A phenylalanine on a helix, the largest hydrophobic ring in the site apart from a strand's tyrosine, is the landmark of the surface considered here. It belongs to an RNA-binding S4 domain-containing protein from Oscillospiraceae, and the binder is a nanobody. All structures and binding effects that follow are computed, and none has been measured.

Target sequence: MERISVKITTEYIKLDSLLKFAGIAETGGHAKEIVQEGDCLVNGETCTQRGKKIRPGDEVTVGDYVLEVSHGH

Starting nanobody: EVQLQASGGGLVQAGGSLRLSCAASRSLALFGPMGWYRQAPGKQRELVASISLVGKTKYPDSVKGRFAISRDNAENTVYLQMNSLKPEDTAVYYCNTPDIDGEEFWGQGTQVTVSS

The predicted pose of the binder on its target:
């Protein structure tokens, strides 16, 4: 598993937007498929809500990656 | 507000190499994907390399095999290694995030001139 740091300056980022931002998905449609097929864990639990709000302190596991989301300040 | 500053350009003979640097004022993790672009006089700006936050790279055929993009999160810097340079690579080179849904601010570029 490869751990990737993601910093946001907003209150949250939507799960599908996070996958695009990190480059795991190239399109919104691709991100939607990944999420809706149950391929994402948010803080260790499967999440199929593409609009799930991911906040600083959250971890998203997808494929071979763990996205560690933190505040950019 | 974050600033991206390209540097490392210069005059080089055909067949030579240059390494460009793109320094960010804040963490590269804030930008996600990063790209190198170039624009010659009278031509449209074109992407010559991109790298995603997870490290996936893309190149157009015109530079594939000759240019290599990399990122150094500890130094908040993205690099473009340019090898086997040709006169047609002469341009001002810029770094920025790829335009996904809006226009991005373009800072100053760095001039690369390749003489025959």
């Amino acid at each position: 598993m490869e751990r990737i740091s993601v910093k946001i300056t907003t209150e949250y980022i939507k799960l599908d937007s996070l996958l695009k931002f990190a480059g795991i998905a190239e399109t919104g449609g691709h991100a939607k498929e990944i999420v809706q097929e149950g391929d994402c864990l948010v803080n260790g639990e499967t999440c199929t809500q593409r609009g799930k709000k991911i906040r600083p302190g959250d971890e998203v596991t997808v494929g071979d990656y763990v996205l560690e989301v933190s505040h950019g300040h | 507000e974050v600033q991206l500053q390209a540097s490392g350009g210069g005059l080089v003979q055909a067949g030579g190499s240059l390494r460009l640097s793109c320094a960010a004022s804040r963490s590269l993790a804030l930008f996600g994907p990063m790209g190198w672009y170039r624009q010659a006089p009278g031509k449209q700006r074109e992407l010559v390399a991109s790298i995603s936050l997870v490290g996936k790279t893309k190149y157009p055929d015109s530079v594939k095999g000759r240019f290599a993009i990399s990122r150094d999160n500890a130094e908040n810097t993205v690099y473009l290694q340019m090898n086997s340079l040709k006169p047609e690579d002469t341009a001002v080179y810029y770094c920025n995030t790829p335009d996904i849904d809006g226009e991005e601010f373009w800072g100053q570029g760095t001039q690369v001139t390749v003489s025959s």

Residues are numbered sequentially along each chain, not by an antibody scheme. The target's site comprises helical Phe21 and Ala22, a strand from Ile4 to Ile8, further strand residues Tyr65 and Leu67, and nearby loops.

In the starting model, the binder's CDR1 residues Ser27, Ala29 and Leu30 lie against target Lys7. In CDR2, Leu53 and Val54 share a hydrophobic patch made of the target's Ile4, Val6, Phe21, Ala22 and Tyr65, and both form backbone hydrogen bonds with Ala22. Binder Lys58 makes a salt bridge with target Glu26. Every edit is in the binder, and each mutant is built from and compared with the template, meaning the best design so far.

What does F31K, in CDR1, do to the starting design?

Prediction: The mutant scores below the template and is dropped. Binder Phe31 only grazes target Phe21, yet with lysine there the complex cannot be modelled reliably. So light a contact hardly explains the loss. The ring may support the shape of CDR1, or a charge may be unwelcome near Phe21.

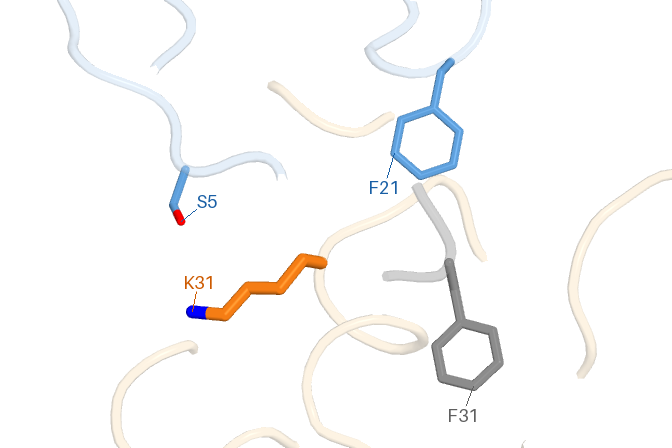
F31K laid onto the template's pose near target Ser5 and Phe21, with the old side chain gray, the new one orange and target residues blue. The close-ups each come from a single predicted structure, whose polar contacts are dashed; the text counts only contacts that most of the models share.

How does the neighboring edit L30S fare?

Prediction: Computed binding goes up, and this mutant becomes the template. Binder Leu30 simply rests against target Lys7. Serine touches Val6, Lys7 and Phe21, and hydrogen-bonds to the Lys7 backbone through both its own backbone and its side chain. Elsewhere, binder Leu28 gains target His73, while Ser27 and Ala29 lose their packing against Lys7 and Leu53 loses Val6. A small residue probably lets CDR1 approach the strand closely enough to use its backbone polar groups.

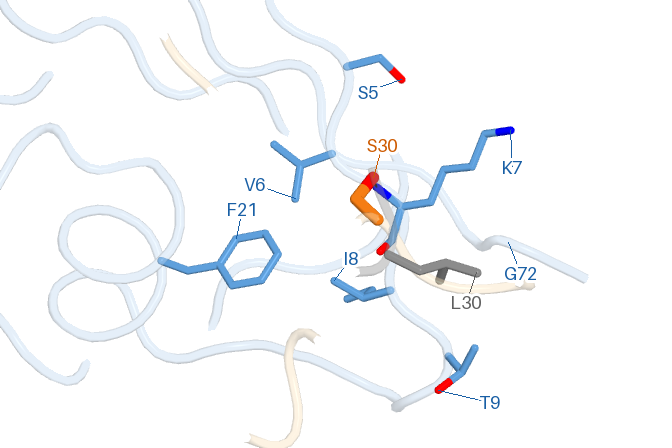
L30S with the target strand from Ser5 to Ile8, along with Thr9, Phe21 and Gly72.

What follows when G32R in CDR1 is combined with K58E in CDR2?

Prediction: The pair is computed to be strongly unfavorable, and neither edit is kept. No dependable pose emerges. Binder Gly32 lies at the fringe of target Phe21, where a long, charged arginine may not fit. Meanwhile, Glu58 replaces the salt-bridge partner of target Glu26 with a like charge. Either edit could be responsible, and this mutant cannot separate them.

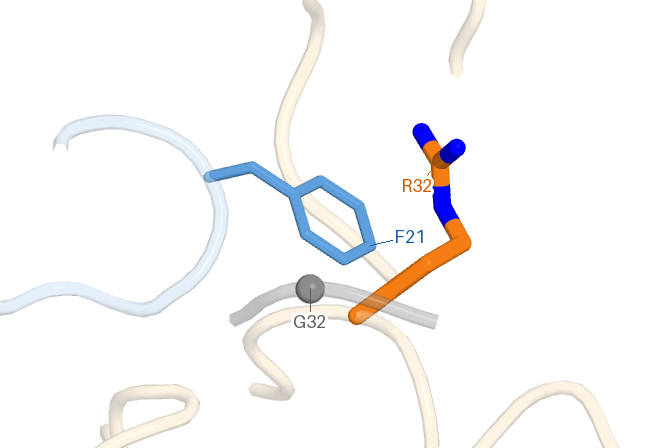
G32R laid onto the template's pose beside target Phe21.

What is the effect of L28P in CDR1?

Prediction: Computed binding is essentially unchanged, so Leu28 stays. The binder's leucine lies against Gly72 and His73 at the target's C-terminal end. Proline keeps Gly72 and exchanges His73 for Thr9. The trade appears even, and the loop seems to tolerate proline's restricted backbone here.

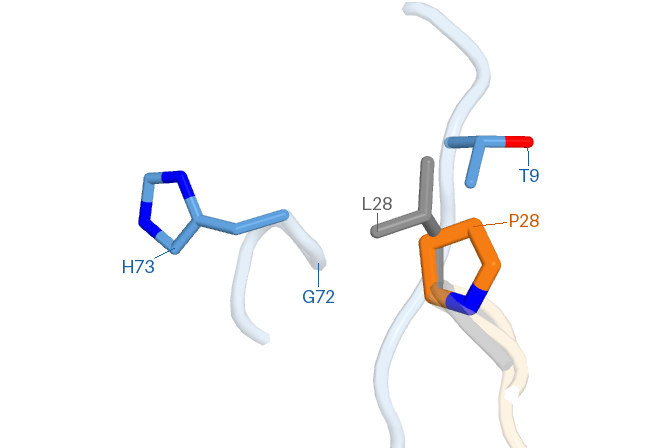
L28P with target Thr9, Gly72 and His73.

Where does I100V, in CDR3, leave the design?

Prediction: The mutant scores about level with the template and is not adopted. Binder Ile100 reaches the target's Ile8, Ile13 and Phe21. Valine, one carbon shorter, retains only Phe21, and binder Leu28 also slips off His73. These losses carry no clear cost, which suggests that a branched hydrophobic group against Phe21 does most of this position's work.

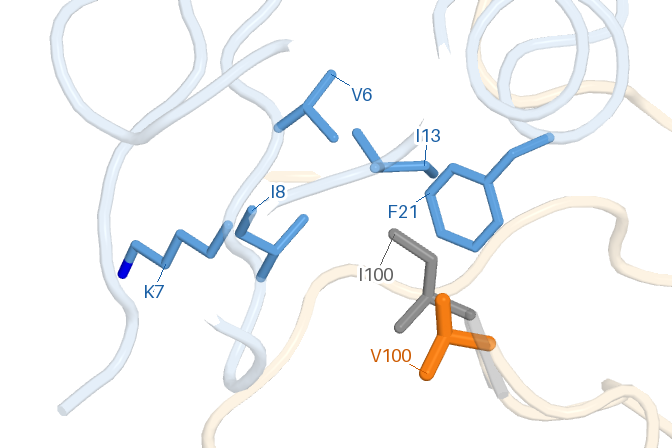
I100V with target Val6, Lys7, Ile8, Ile13 and Phe21.

What comes of A29S in CDR1?

Prediction: The edit is computed to be neutral, and the template keeps its alanine. Binder Ala29 brushes target Lys7 and Thr9. Serine adds an equally faint contact with Ile8, but its hydroxyl finds no hydrogen-bond partner on the target. The interface seems indifferent between these small side chains.

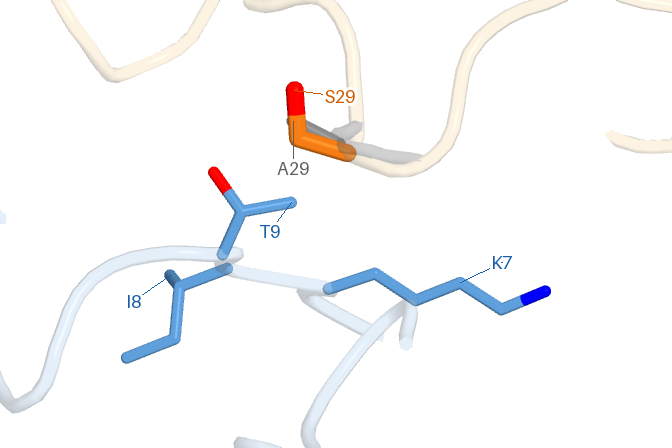
A29S beside target Lys7, Ile8 and Thr9.

How does L28Y compare with the template?

Prediction: It scores about the same, and the template stands. Binder Tyr28 meets target Gly72 and His73 just as leucine does, so the larger ring gains no new partner. With leucine, proline and tyrosine all comparable, position 28 probably occupies an open edge and not a fitted pocket.

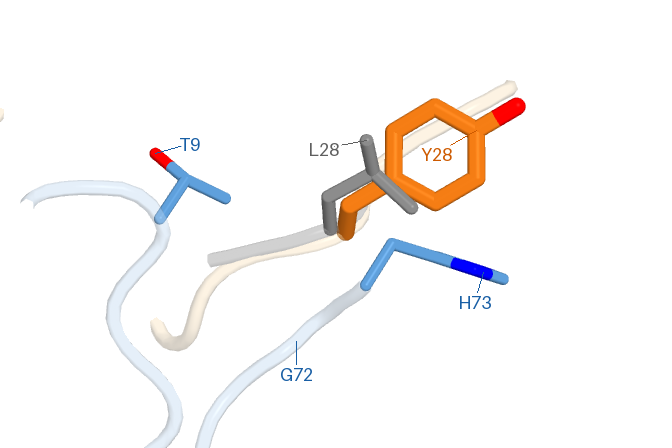
L28Y with target Thr9, Gly72 and His73.

What happens with S30H in CDR1?

Prediction: Computed binding goes down sharply, and Ser30 is retained. The binder's serine fits among target Val6, Lys7 and Phe21 while bonding to the Lys7 backbone. With histidine, the model finds no convincing placement. Histidine can form hydrogen bonds too, so the likely problem is the bulk of its ring so close to the strand.

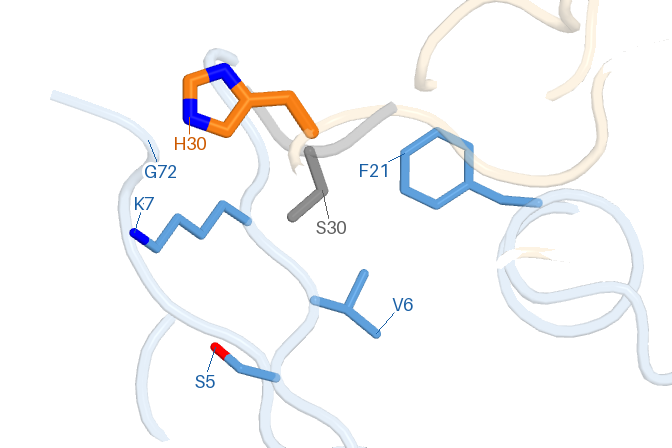
S30H with target Ser5, Val6, Lys7, Phe21 and Gly72.

What does L53R, in CDR2, bring?

Prediction: This mutant scores far below the template and is discarded. Binder Leu53 nestles against the target's Ile4, Phe21 and Ala22, whereas the arginine mutant has no reliable binding geometry. None of those side chains can compensate a positive charge, so the patch probably needs a nonpolar partner.

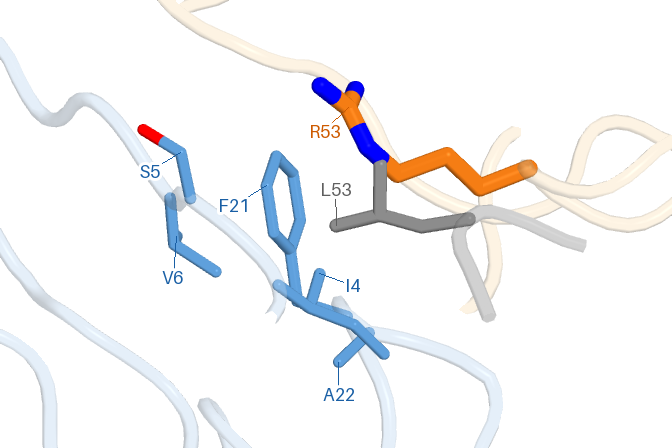
L53R with target Ile4, Ser5, Val6, Phe21 and Ala22.

How does the design respond to P98G in CDR3?

Prediction: The edit is computed to be strongly favorable, giving a new template that carries Ser30 and Gly98. Binder Pro98 has no persistent contact with the target, and glycine only skims Phe21, so contacts do not account for the gain. Removing the proline ring may free the CDR3 backbone or make room for neighboring residues to settle.

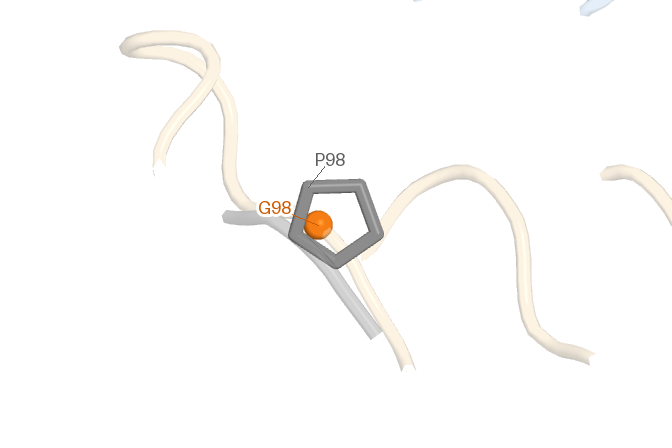
P98G, with no target residue near enough to be drawn.

On this template, what is the result of S30Y?

Prediction: The mutant falls far below the template, which keeps Ser30. The serine's hydrogen bonds to target Lys7 and its contact with Phe21 disappear. Tyrosine instead leans on Lys7 and Gly72 and bonds to the His73 backbone. Binder Ala29 takes over the backbone pairing with Lys7 and touches Ser5, while Leu28 loses His73 and Leu53 loses Phe21.

The loop appears to shift to accommodate the ring, and its new contacts do not make up for the old ones. Leucine, histidine and tyrosine all score below serine here, consistent with a tight space.

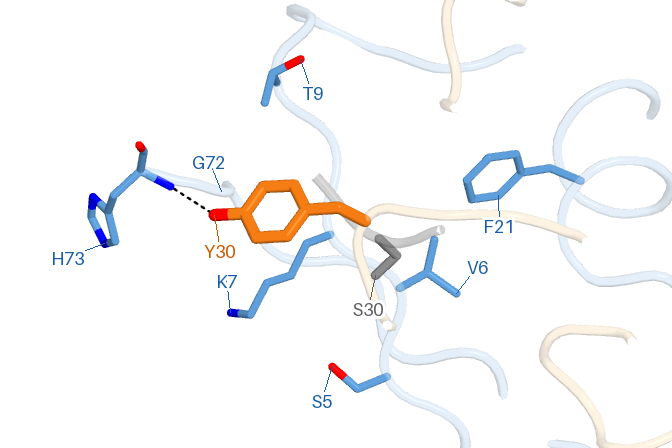
S30Y with target Ser5, Val6, Lys7, Thr9, Phe21, Gly72 and His73.

What do V54Y and K56T do together in CDR2?

Prediction: Computed binding drops steeply, and both edits are left behind. Binder Val54 forms a backbone hydrogen bond with target Ala22 and fits against Ala22, Ile24 and Tyr65. Binder Lys56 has only glancing contact with Gly23, Ile24 and Tyr65. The mutant yields no trustworthy pose. Crowding by tyrosine in the valine's niche is plausible, although the threonine's share is unknown.

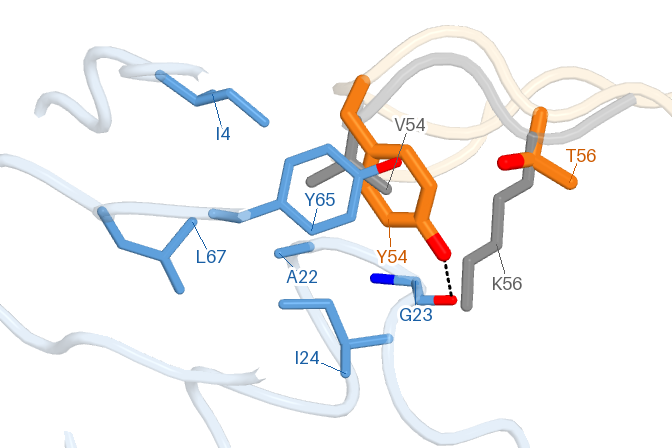
V54Y and K56T with target Ile4, Ala22, Gly23, Ile24, Tyr65 and Leu67.

What if A29S is paired with G32S in CDR1?

Prediction: The pair scores above the template, and both serines are carried forward. Binder Ser29 skims target Lys7 and Thr9 much as alanine does. Ser32, however, turns glycine's marginal contact with target Phe21 into firm packing and a hydrogen bond to its backbone. Binder Leu53 loses Phe21 but regains a backbone bond with Ala22, Val54 adds Gly23, and Ile100 adds Thr9.

Since A29S alone is neutral on an earlier template, G32S is the likelier source of the gain, though it is not tested alone. Serine seems short enough to fit beside the helix while supplying a hydrogen-bond donor.

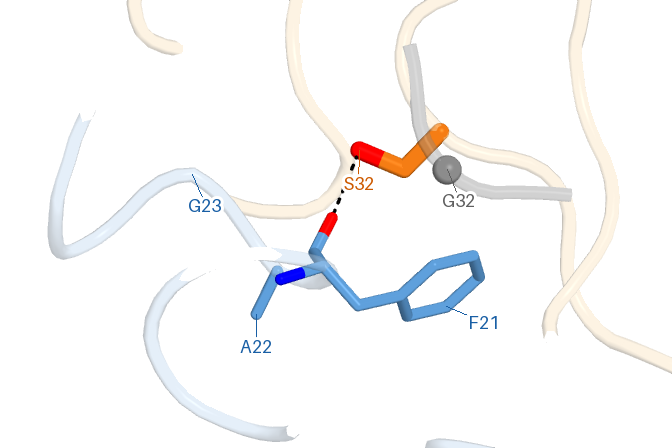
G32S with target Phe21, Ala22 and Gly23.

How does L28V in CDR1 fare alongside D101P in CDR3?

Prediction: The combination is computed to be highly unfavorable and is set aside. In the template, binder Leu28 touches target Gly72 and His73, and binder Asp101 hydrogen-bonds to Thr9. The mutant cannot be placed with confidence. Proline cannot reproduce the aspartate's bond and also constrains CDR3. Given the earlier tolerance at position 28, D101P is the stronger suspect, but neither edit is isolated.

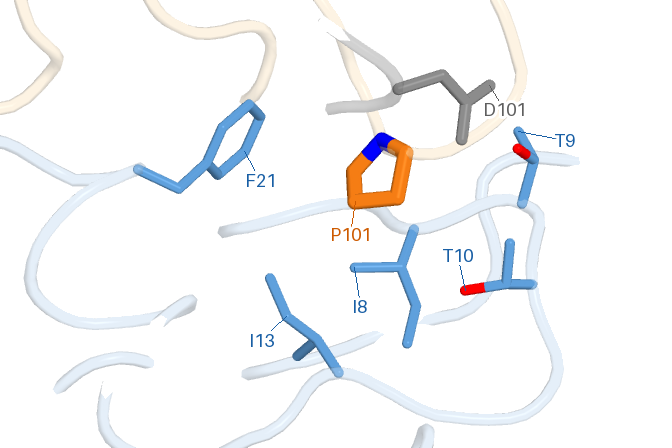
D101P with target Ile8, Thr9, Thr10, Ile13 and Phe21.

What is the consequence of G98V in CDR3?

Prediction: Computed binding goes down by a wide margin, so Gly98 remains. Valine, like glycine, makes only slight contact with target Phe21, and the visible changes are in CDR1. Binder Ser30 loses its backbone pairing with target Lys7, Ser29 takes that role and also engages Ser5, and Leu28 leaves Gly72 and His73. Both proline and valine score far below glycine, which suggests that position 98 needs flexibility or empty space for the loops to sit well.

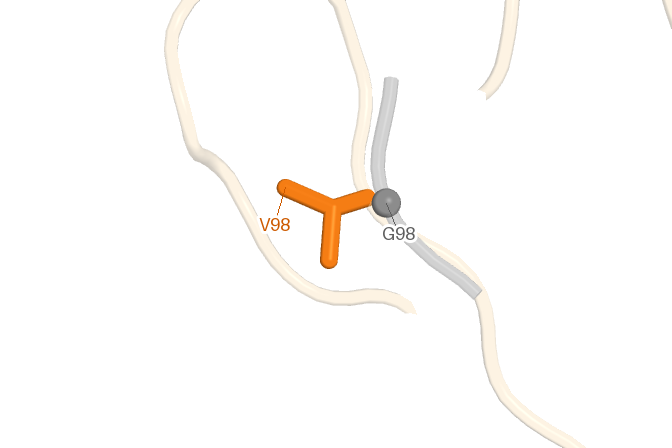
G98V, with no target residue within drawing range.

What happens when L28S in CDR1 accompanies S52E in CDR2?

Prediction: The mutant scores below the template, and neither edit is taken up. Binder Ser28 keeps target Gly72 but lets go of His73. Binder Ser52 hydrogen-bonds to the backbone of target Ala22, whereas glutamate merely rests against Gly23. Binder Lys56 gains a bond to the Gly23 backbone, but Leu53 loses its bond with Ala22, Val54 loses Ile4, and Ile100 loses Thr9. A carboxylate cannot donate a hydrogen bond to a backbone carbonyl, so S52E may loosen CDR2, although L28S could also contribute.

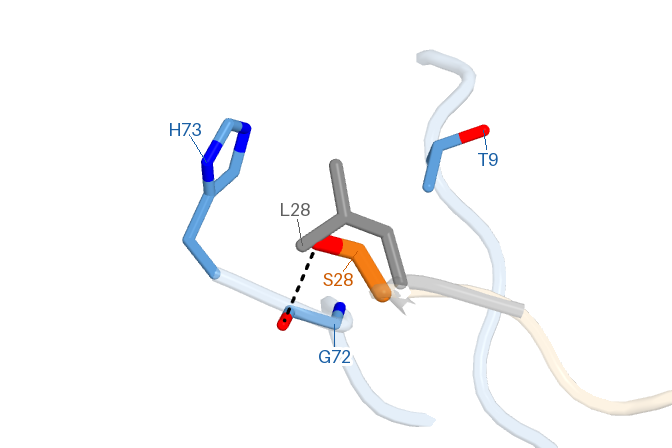
L28S with target Thr9, Gly72 and His73.

The best design overall carries A29S, L30S, G32S and P98G. It scores far above the starting nanobody, and its interface is modelled with confidence.

Final nanobody: EVQLQASGGGLVQAGGSLRLSCAASRSLSSFSPMGWYRQAPGKQRELVASISLVGKTKYPDSVKGRFAISRDNAENTVYLQMNSLKPEDTAVYYCNTGDIDGEEFWGQGTQVTVSS

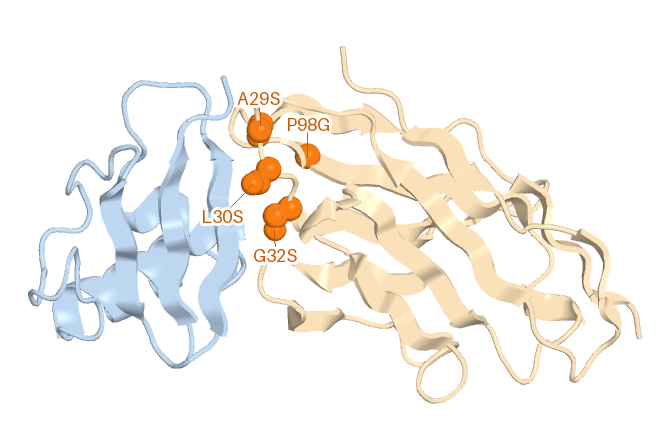
The whole final complex, with the target pale blue, the binder pale orange and the side chains that differ from the start shown as orange spheres.

The predictions favor a binder that hydrogen-bonds to the target's backbone while covering the hydrophobic surface around Phe21. Small polar side chains suit the first job, with binder Ser30 at target Lys7, Ser32 at Phe21 and Ser52 at Ala22. Medium aliphatic side chains suit the second. Binder Leu53 and Val54 cover the patch around target Ile4 and Ala22, and isoleucine or valine at binder position 100 meets Phe21. Binder Asp101 adds a hydrogen bond to target Thr9, and glycine is strongly preferred at binder position 98 despite scarcely contacting the target.

Binder positions 28 and 29 allow some freedom. The predictions disfavor bulk at position 30, proline or valine at 98, lysine at 31 and arginine at 53. With less certainty, because they appear only in paired edits, they also argue against Arg32, Glu52, Tyr54, Glu58 and Pro101 in the binder.